The target was the biofilm growth-associated repressor of Komagataeibacter: MSNLPRTREIAENLVQRLRLLAQPQRLMVLACLLEGEKSVGQIEAETGIGQPTLSQQLAELRRAEIVITRKEARQVIYSIKDSMEETRIRLICAACDPAFDMEKLSGVLRRKNPPAQMAHDGTAACFARIHVDA

The starting design was a 64-residue minibinder: SNYDMTEKEKETLKELKYYEEKHKGTEKGEAIERYIDTYIILVEFGTADKYKDEIRNAVLKIVQ

This is the structural model for those sequences.
Amino acid sequence: MSNLPRTREIAENLVQRLRLLAQPQRLMVLACLLEGEKSVGQIEAETGIGQPTLSQQLAELRRAEIVITRKEARQVIYSIKDSMEETRIRLICAACDPAFDMEKLSGVLRRKNPPAQMAHDGTAACFARIHVDA
Amino acid sequence: SNYDMTEKEKETLKELKYYEEKHKGTEKGEAIERYIDTYIILVEFGTADKYKDEIRNAVLKIVQ
Repeated sequence: MSNLPRTREIAENLVQRLRLLAQPQRLMVLACLLEGEKSVGQIEAETGIGQPTLSQQLAELRRAEIVITRKEARQVIYSIKDSMEETRIRLICAACDPAFDMEKLSGVLRRKNPPAQMAHDGTAACFARIHVDA
Repeated sequence: SNYDMTEKEKETLKELKYYEEKHKGTEKGEAIERYIDTYIILVEFGTADKYKDEIRNAVLKIVQ
């Protein structure tokens, strides 16, 4: 029903969840993973966060179940757990952006289907069905 | 991958888990668990030997 933190207990739980994300290097790792799944080496290269600090950040994110891993023969691949967590992270980034953009937030909330491809064959029939309803 | 942990990595992990178990349910145990989680990712990345002593020494300071 309401998600507003009306009791001390609810407010404390919200604060703890915010604290999980309120670290610059952790946010940088998450932003990197929003672009797609990556190995530890790719994350290191893209964020510039060195070891062992990067492994500490990934450990905290995995322990909090914000990221998950899978083994692919010779590598461990990191990704954000699911689309709900991706949406949550995108919403936080959009809401805190100094250039706050309400249309960007609406797009994040309705990101179940990708926007229709603008057809190079002249068919633009998909345009109206994808955008978010208020 | 079928890449298994080395015997040294297994031995180190057993030592860290021993300290964690002794302090389970305490603030010290939680701190040790975080170092264990970090060590596991260093193993997965293939750099555990390089940082093993840093991790072990940090845990030993917690338990002292």

The site on the target was mostly helical. Pro52, Ser55, Gln56, Leu58 and Ala59 formed an uncharged surface, with Val40 and the loop residue Gln51 nearby. Further along lay the charged Glu60, Arg62 and Arg63, while strands contributed Lys71, Val76 and Tyr78. The binder met this site chiefly through its second helix. All structures and outcomes described here were computed by a prediction model, not measured, and real binding may differ.

The first step changed Glu30 to Met and Glu44 to Asp in the binder's second helix. Glu30 had only grazed target Arg63, whereas Glu44 had formed a salt bridge with target Arg62, a hydrogen bond with Tyr78 and a packing contact with Val76. Predicted binding was weaker, and the starting design remained the running best. The variant could not be placed reliably on the target. The shorter Asp may have held its carboxylate too far from its partners, although the effects of the two mutations were not separated.

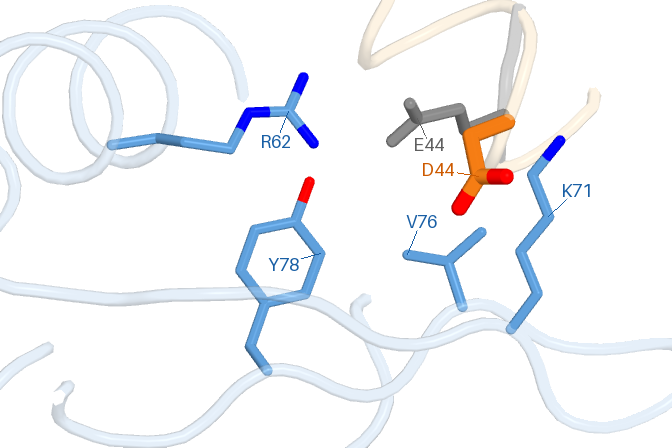
Binder Glu44 to Asp is laid onto the earlier pose, with the old side chain gray, the new one orange, and target Arg62, Lys71, Val76 and Tyr78 blue. Throughout, dashed lines are the polar contacts of just the one model drawn; only those that persist from model to model count as bonds in the text.

The second step took binder Ser1 to Gln and Tyr51 to Met. Ser1 had rested against target Arg74, and Tyr51, in the third helix, against target Gln51 and Pro52. The result was a large predicted loss. No dependable bound structure emerged. Aromatic rings often stack well on proline, so removing the tyrosine was a plausible cause, but the mutation at position 1 may have contributed.

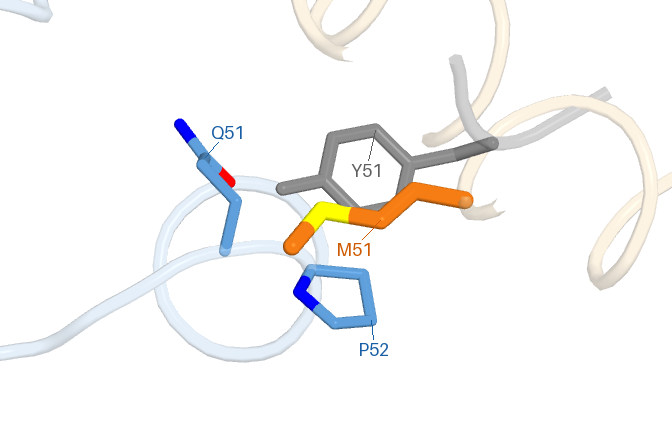
Binder Tyr51 to Met is shown with target Gln51 and Pro52.

In the third step, binder Ile41 to Val shortened a second-helix side chain that had lain against target Ser55, Leu58, Ala59 and Arg62. Predicted binding was much stronger, and this variant became the running best. Valine kept the contacts with Ser55, Leu58 and Ala59 but no longer reached Arg62. Being branched and nonpolar like isoleucine, but a carbon smaller, it probably fitted more easily where the two helices met.

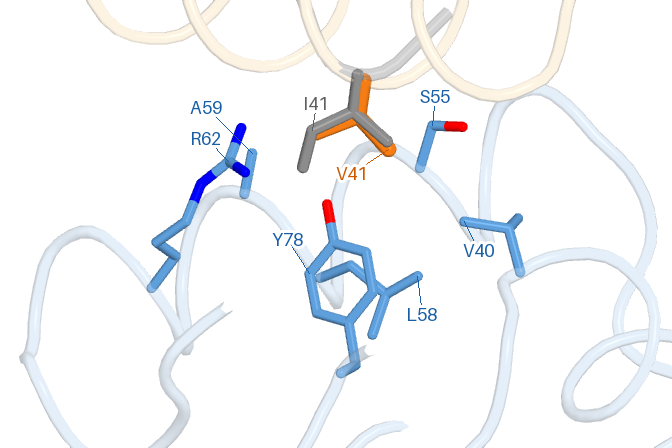
Binder Ile41 to Val appears among target Val40, Ser55, Leu58, Ala59, Arg62 and Tyr78.

The fourth step paired Thr47 to Lys with Glu54 to Gln in the binder's third helix. Thr47 had made no lasting contact with the target, and Glu54 had touched target Pro52. The pair was expected to help, and both mutations were carried forward. Lys47 also found no steady partner, and Gln54 stayed against Pro52. Elsewhere, binder Tyr3 gained a contact with target Val76, while binder Val41 lost its contact with target Leu58. These shifts did not clearly explain the gain, and neither mutation could be credited alone.

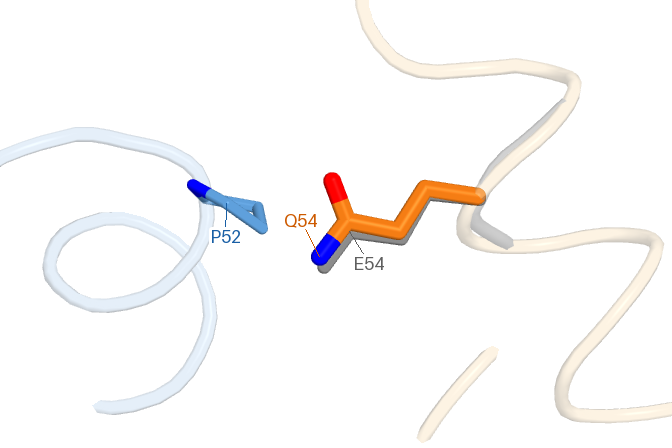
Binder Glu54 to Gln is shown beside target Pro52.

The fifth step changed binder Leu42 to Asn, at a second-helix position that had packed against target Ser55. By the model, the variant was far less likely to bind. Asn42 formed a hydrogen bond with Ser55, and binder Gln54 lost touch with target Pro52. The new bond probably did not repay the loss of nonpolar packing and the cost of taking an amide out of water.

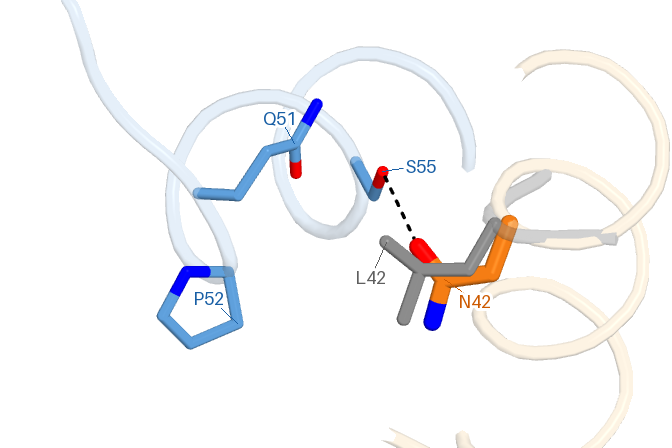
Binder Leu42 to Asn is drawn with target Gln51, Pro52 and Ser55.

The sixth step, binder Asp37 to Tyr, replaced a second-helix residue that had formed a salt bridge with target Arg63 in the running best. It was predicted to weaken binding greatly. The tyrosine still lay against Arg63 but offered no negative charge, which suggested that charge pairing mattered more here than contact alone.

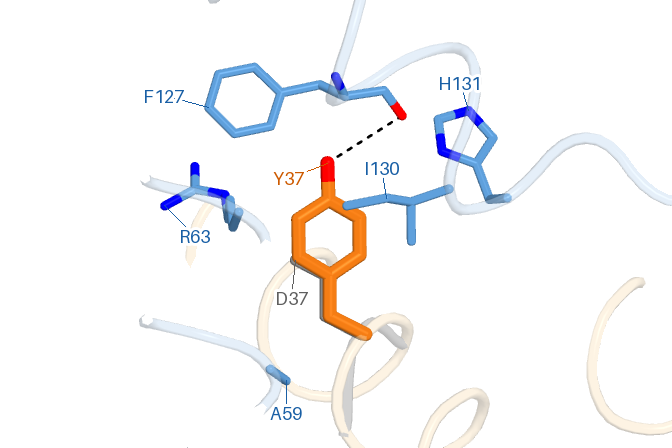
Binder Asp37 to Tyr, with the old binder laid onto the new pose, is shown near target Ala59, Arg63, Phe127, Ile130 and His131.

The seventh step combined Leu42 to Phe with Phe45 to Ile, about a turn apart on the binder's second helix. Leu42 had touched target Ser55, and Phe45 had covered target Val40, Gly41 and Gln51. Together they gave a predicted loss. Phe42 reached target Pro52 as well as Ser55, while Ile45 retained only Val40. The rigid ring may have fitted poorly at position 42, or the beta-branched isoleucine may have suited the helix less well at 45; the contacts did not settle which.

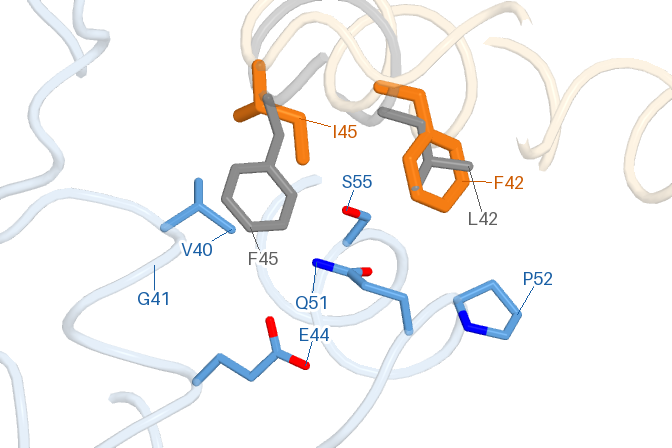
Binder Leu42 to Phe and Phe45 to Ile appear with target Val40, Gly41, Gln51, Pro52 and Ser55.

In the eighth step the binder's mutations were Thr38 to Gly and Val41 to Gln. Thr38 had sat against target Ser55 and Gln56, and Val41 against target Ser55 and Ala59. Predicted binding was much weaker, and the model found no convincing arrangement of the complex. Either mutation could have been responsible, since glycine removes a side chain and tends to loosen a helix, while glutamine brings a longer, polar group to a position that had favored valine over isoleucine.

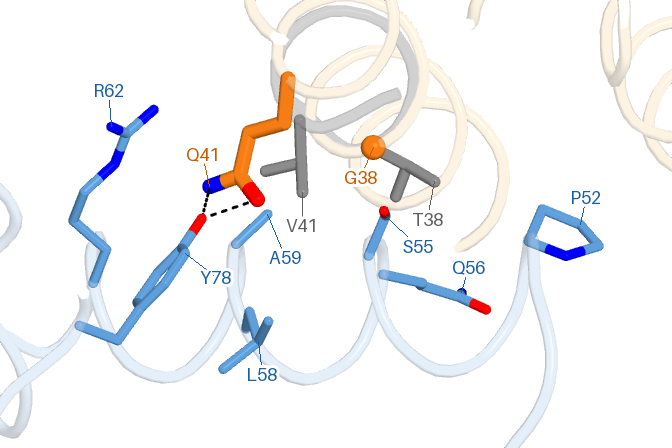
Binder Thr38 to Gly and Val41 to Gln are shown with target Pro52, Ser55, Gln56, Leu58, Ala59, Arg62 and Tyr78.

The ninth step took binder Leu42 to Lys, again altering the side chain that had met target Ser55. This was expected to hurt badly. The variant's position on the target was uncertain, so no new contacts could be assigned. As with asparagine, the likely difficulty was placing a strongly hydrated group where a nonpolar one had been sheltered.

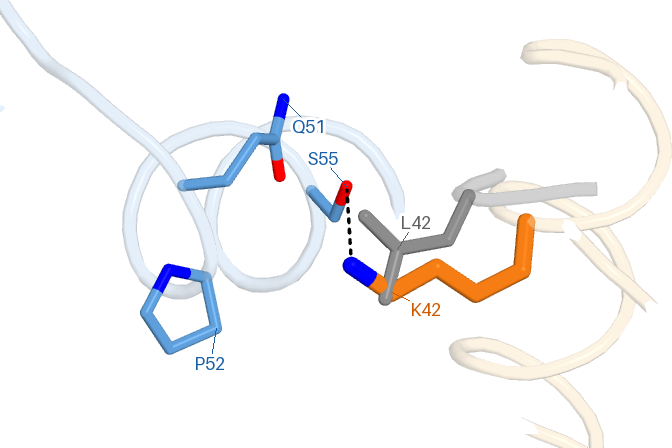
Binder Leu42 to Lys is seen alongside target Gln51, Pro52 and Ser55.

The tenth step changed Tyr3 to Gln in the binder's N-terminal loop, where the ring had leaned on target Lys71 and Val76. The model made this variant less likely to bind. Gln3 had no persistent contact with the target. The broad tyrosine ring had probably supplied useful packing against the strands that a flexible amide could not reproduce.

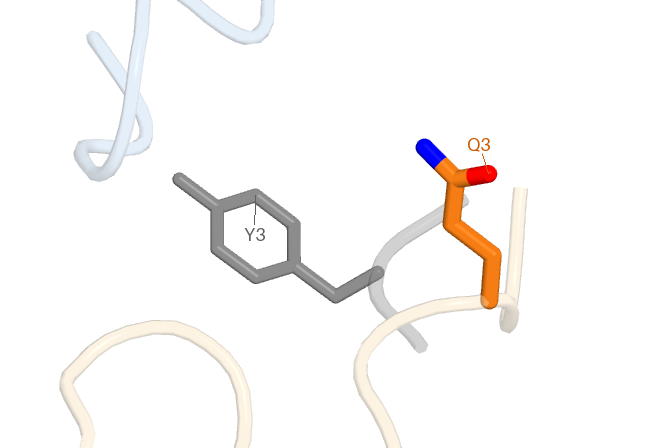
Binder Tyr3 to Gln is shown with the old binder laid onto the new pose and no target residue near enough to draw.

The eleventh step was binder Phe45 to Ala, removing the ring that had contacted target Val40, Gly41 and Gln51. It was predicted to strengthen binding and was taken into the running best. Ala45 touched only Val40, but binder Val41 regained its contact with target Leu58. A small residue that favors helices may have let the second helix settle more closely. Isoleucine had also touched only Val40, so the reduced contact at position 45 was unlikely by itself to explain the seventh step.

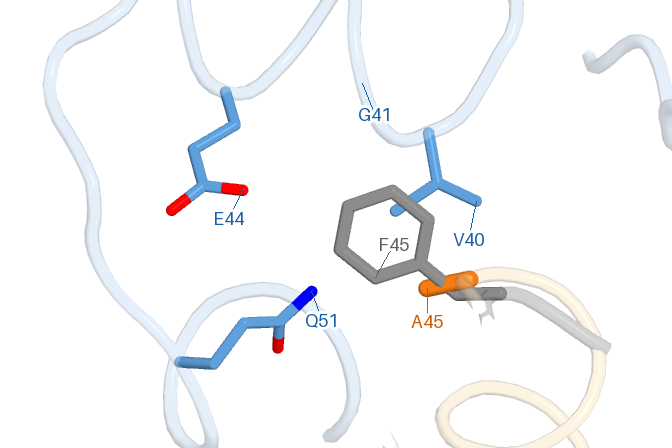
Binder Phe45 to Ala is drawn with target Val40, Gly41, Glu44 and Gln51.

The twelfth step joined binder Arg34 to Gln with Thr38 to Tyr. Arg34 had made a salt bridge with target Glu60 while lying near the like charge of target Arg63, and Thr38 had touched target Ser55 and Gln56. A large predicted loss followed. Gln34 rested on Arg63, and Tyr38 left Ser55 to lie across target Gln56, Ala59 and Glu60, hydrogen bonding to the glutamate. The new contacts and the relief of repulsion apparently did not make up for the lost salt bridge, the added bulk, or both.

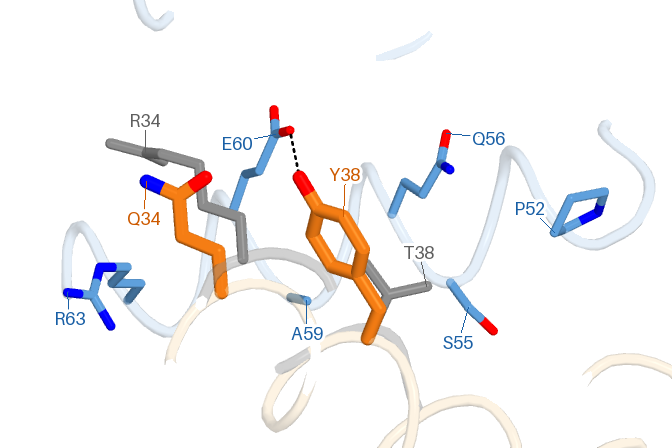
Binder Arg34 to Gln and Thr38 to Tyr appear with target Pro52, Ser55, Gln56, Ala59, Glu60 and Arg63.

In the thirteenth step, binder Glu44 to Lys reversed the charge of the residue that had engaged target Arg62, Val76 and Tyr78. Predicted binding was far weaker, with no reliable placement of the binder. Lysine would be expected to repel Arg62 and could not accept a hydrogen bond from Tyr78. Together with the less clear-cut first step, this pointed to a need for negative charge here, and possibly for the full reach of glutamate.

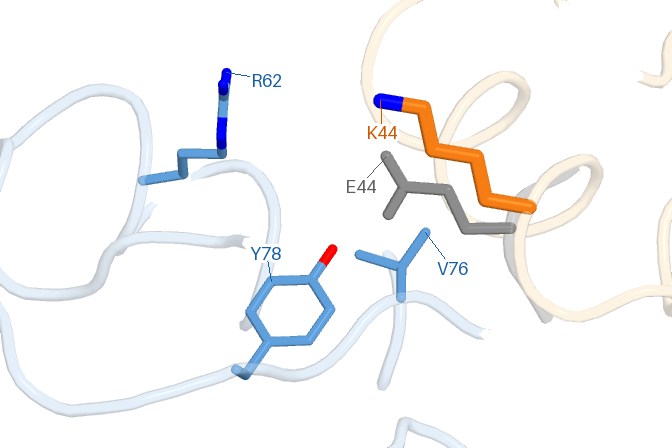
Binder Glu44 to Lys is shown with target Arg62, Val76 and Tyr78.

The fourteenth step changed binder Asp4 to Gln, at a loop position that had just brushed target Lys71. Predicted binding was essentially unchanged, and the running best kept Asp4. Gln4 made a similarly faint contact with target Arg74, suggesting that neither side chain contributed much to the interface.

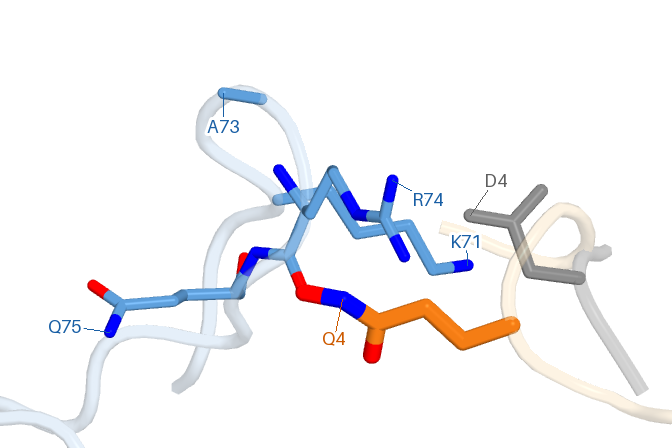
Binder Asp4 to Gln is seen near target Lys71, Ala73, Arg74 and Gln75.

The fifteenth step took binder Leu42 to Ala. In the running best, the leucine now lay against target Gln51, Pro52 and Ser55. The mutation was predicted to weaken binding sharply. Alanine kept only a glancing contact with Ser55. Since it added no polar group, the result implied that position 42 needed enough bulk to fill its space as well as nonpolar character.

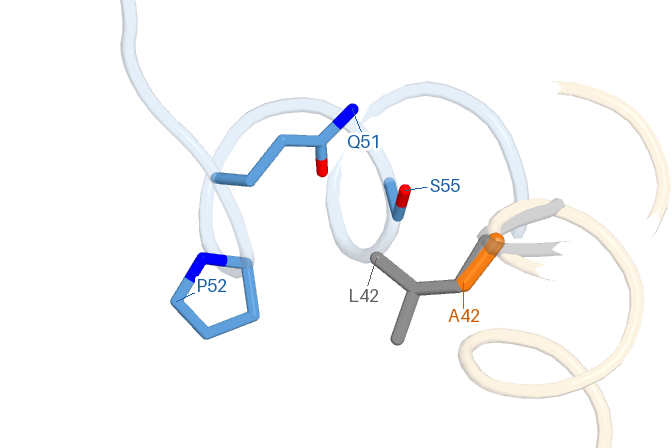
Binder Leu42 to Ala is drawn beside target Gln51, Pro52 and Ser55.

The sixteenth step changed binder Arg34 to Lys and Thr38 to Ser. Arg34 had paired with target Glu60, and Thr38 had packed against target Ser55 and Gln56. By the model, this variant was much less likely to bind. Lys34 held no steady contact, Ser38 kept only Gln56, and binder Leu42 lost target Pro52. Preserving a positive charge and a hydroxyl was apparently not enough. Arginine's reach and broad guanidinium group, threonine's methyl group, or both may have been needed.

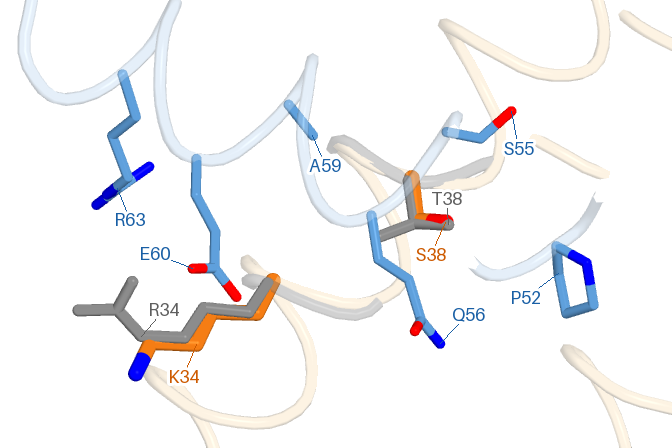
Binder Arg34 to Lys and Thr38 to Ser are shown with target Pro52, Ser55, Gln56, Ala59, Glu60 and Arg63.

The best design overall came from the eleventh step and carried Ile41 to Val, Phe45 to Ala, Thr47 to Lys and Glu54 to Gln. Its interface was modelled with confidence, and its predicted binding was much stronger than that of the starting design.

Its sequence was: SNYDMTEKEKETLKELKYYEEKHKGTEKGEAIERYIDTYIVLVEAGKADKYKDQIRNAVLKIVQ

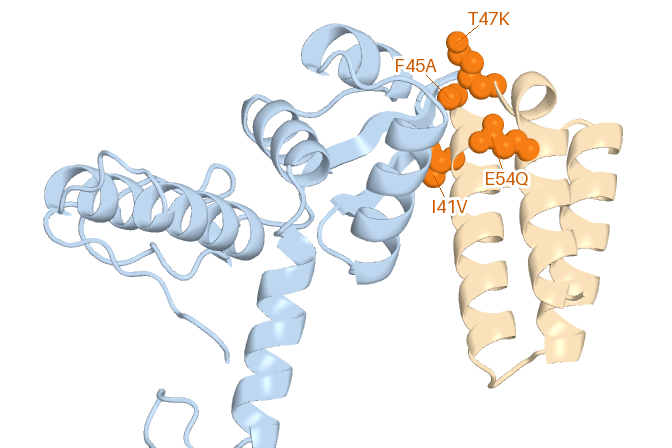
The whole final complex is shown with the target pale blue, the binder pale orange and the side chains that differ from the start as orange spheres.

Against this target, the predictions favored a binder helix with closely sized nonpolar side chains at its center. These were valine at 41 against target Ser55, Leu58 and Ala59, leucine at 42 against target Gln51, Pro52 and Ser55, and alanine at 45 against target Val40. More contact was not always preferred, since a smaller side chain was expected to help at 41 and 45, whereas shrinking position 42 or making it polar or charged was expected to hurt greatly.

Around that center, the predictions favored acidic residues facing the target's arginines, with binder Asp37 at target Arg63 and binder Glu44 at target Arg62 and Tyr78, and an aromatic ring at binder position 3 near the strands. They also supported keeping binder Arg34 opposite target Glu60, Thr38 against target Ser55 and Gln56, and Tyr51 over target Gln51 and Pro52, although these were changed only in paired mutations. The changes most clearly to be avoided, by the model, were giving up the negative charge at 37, reversing it at 44, and replacing Leu42 with a small or hydrophilic residue.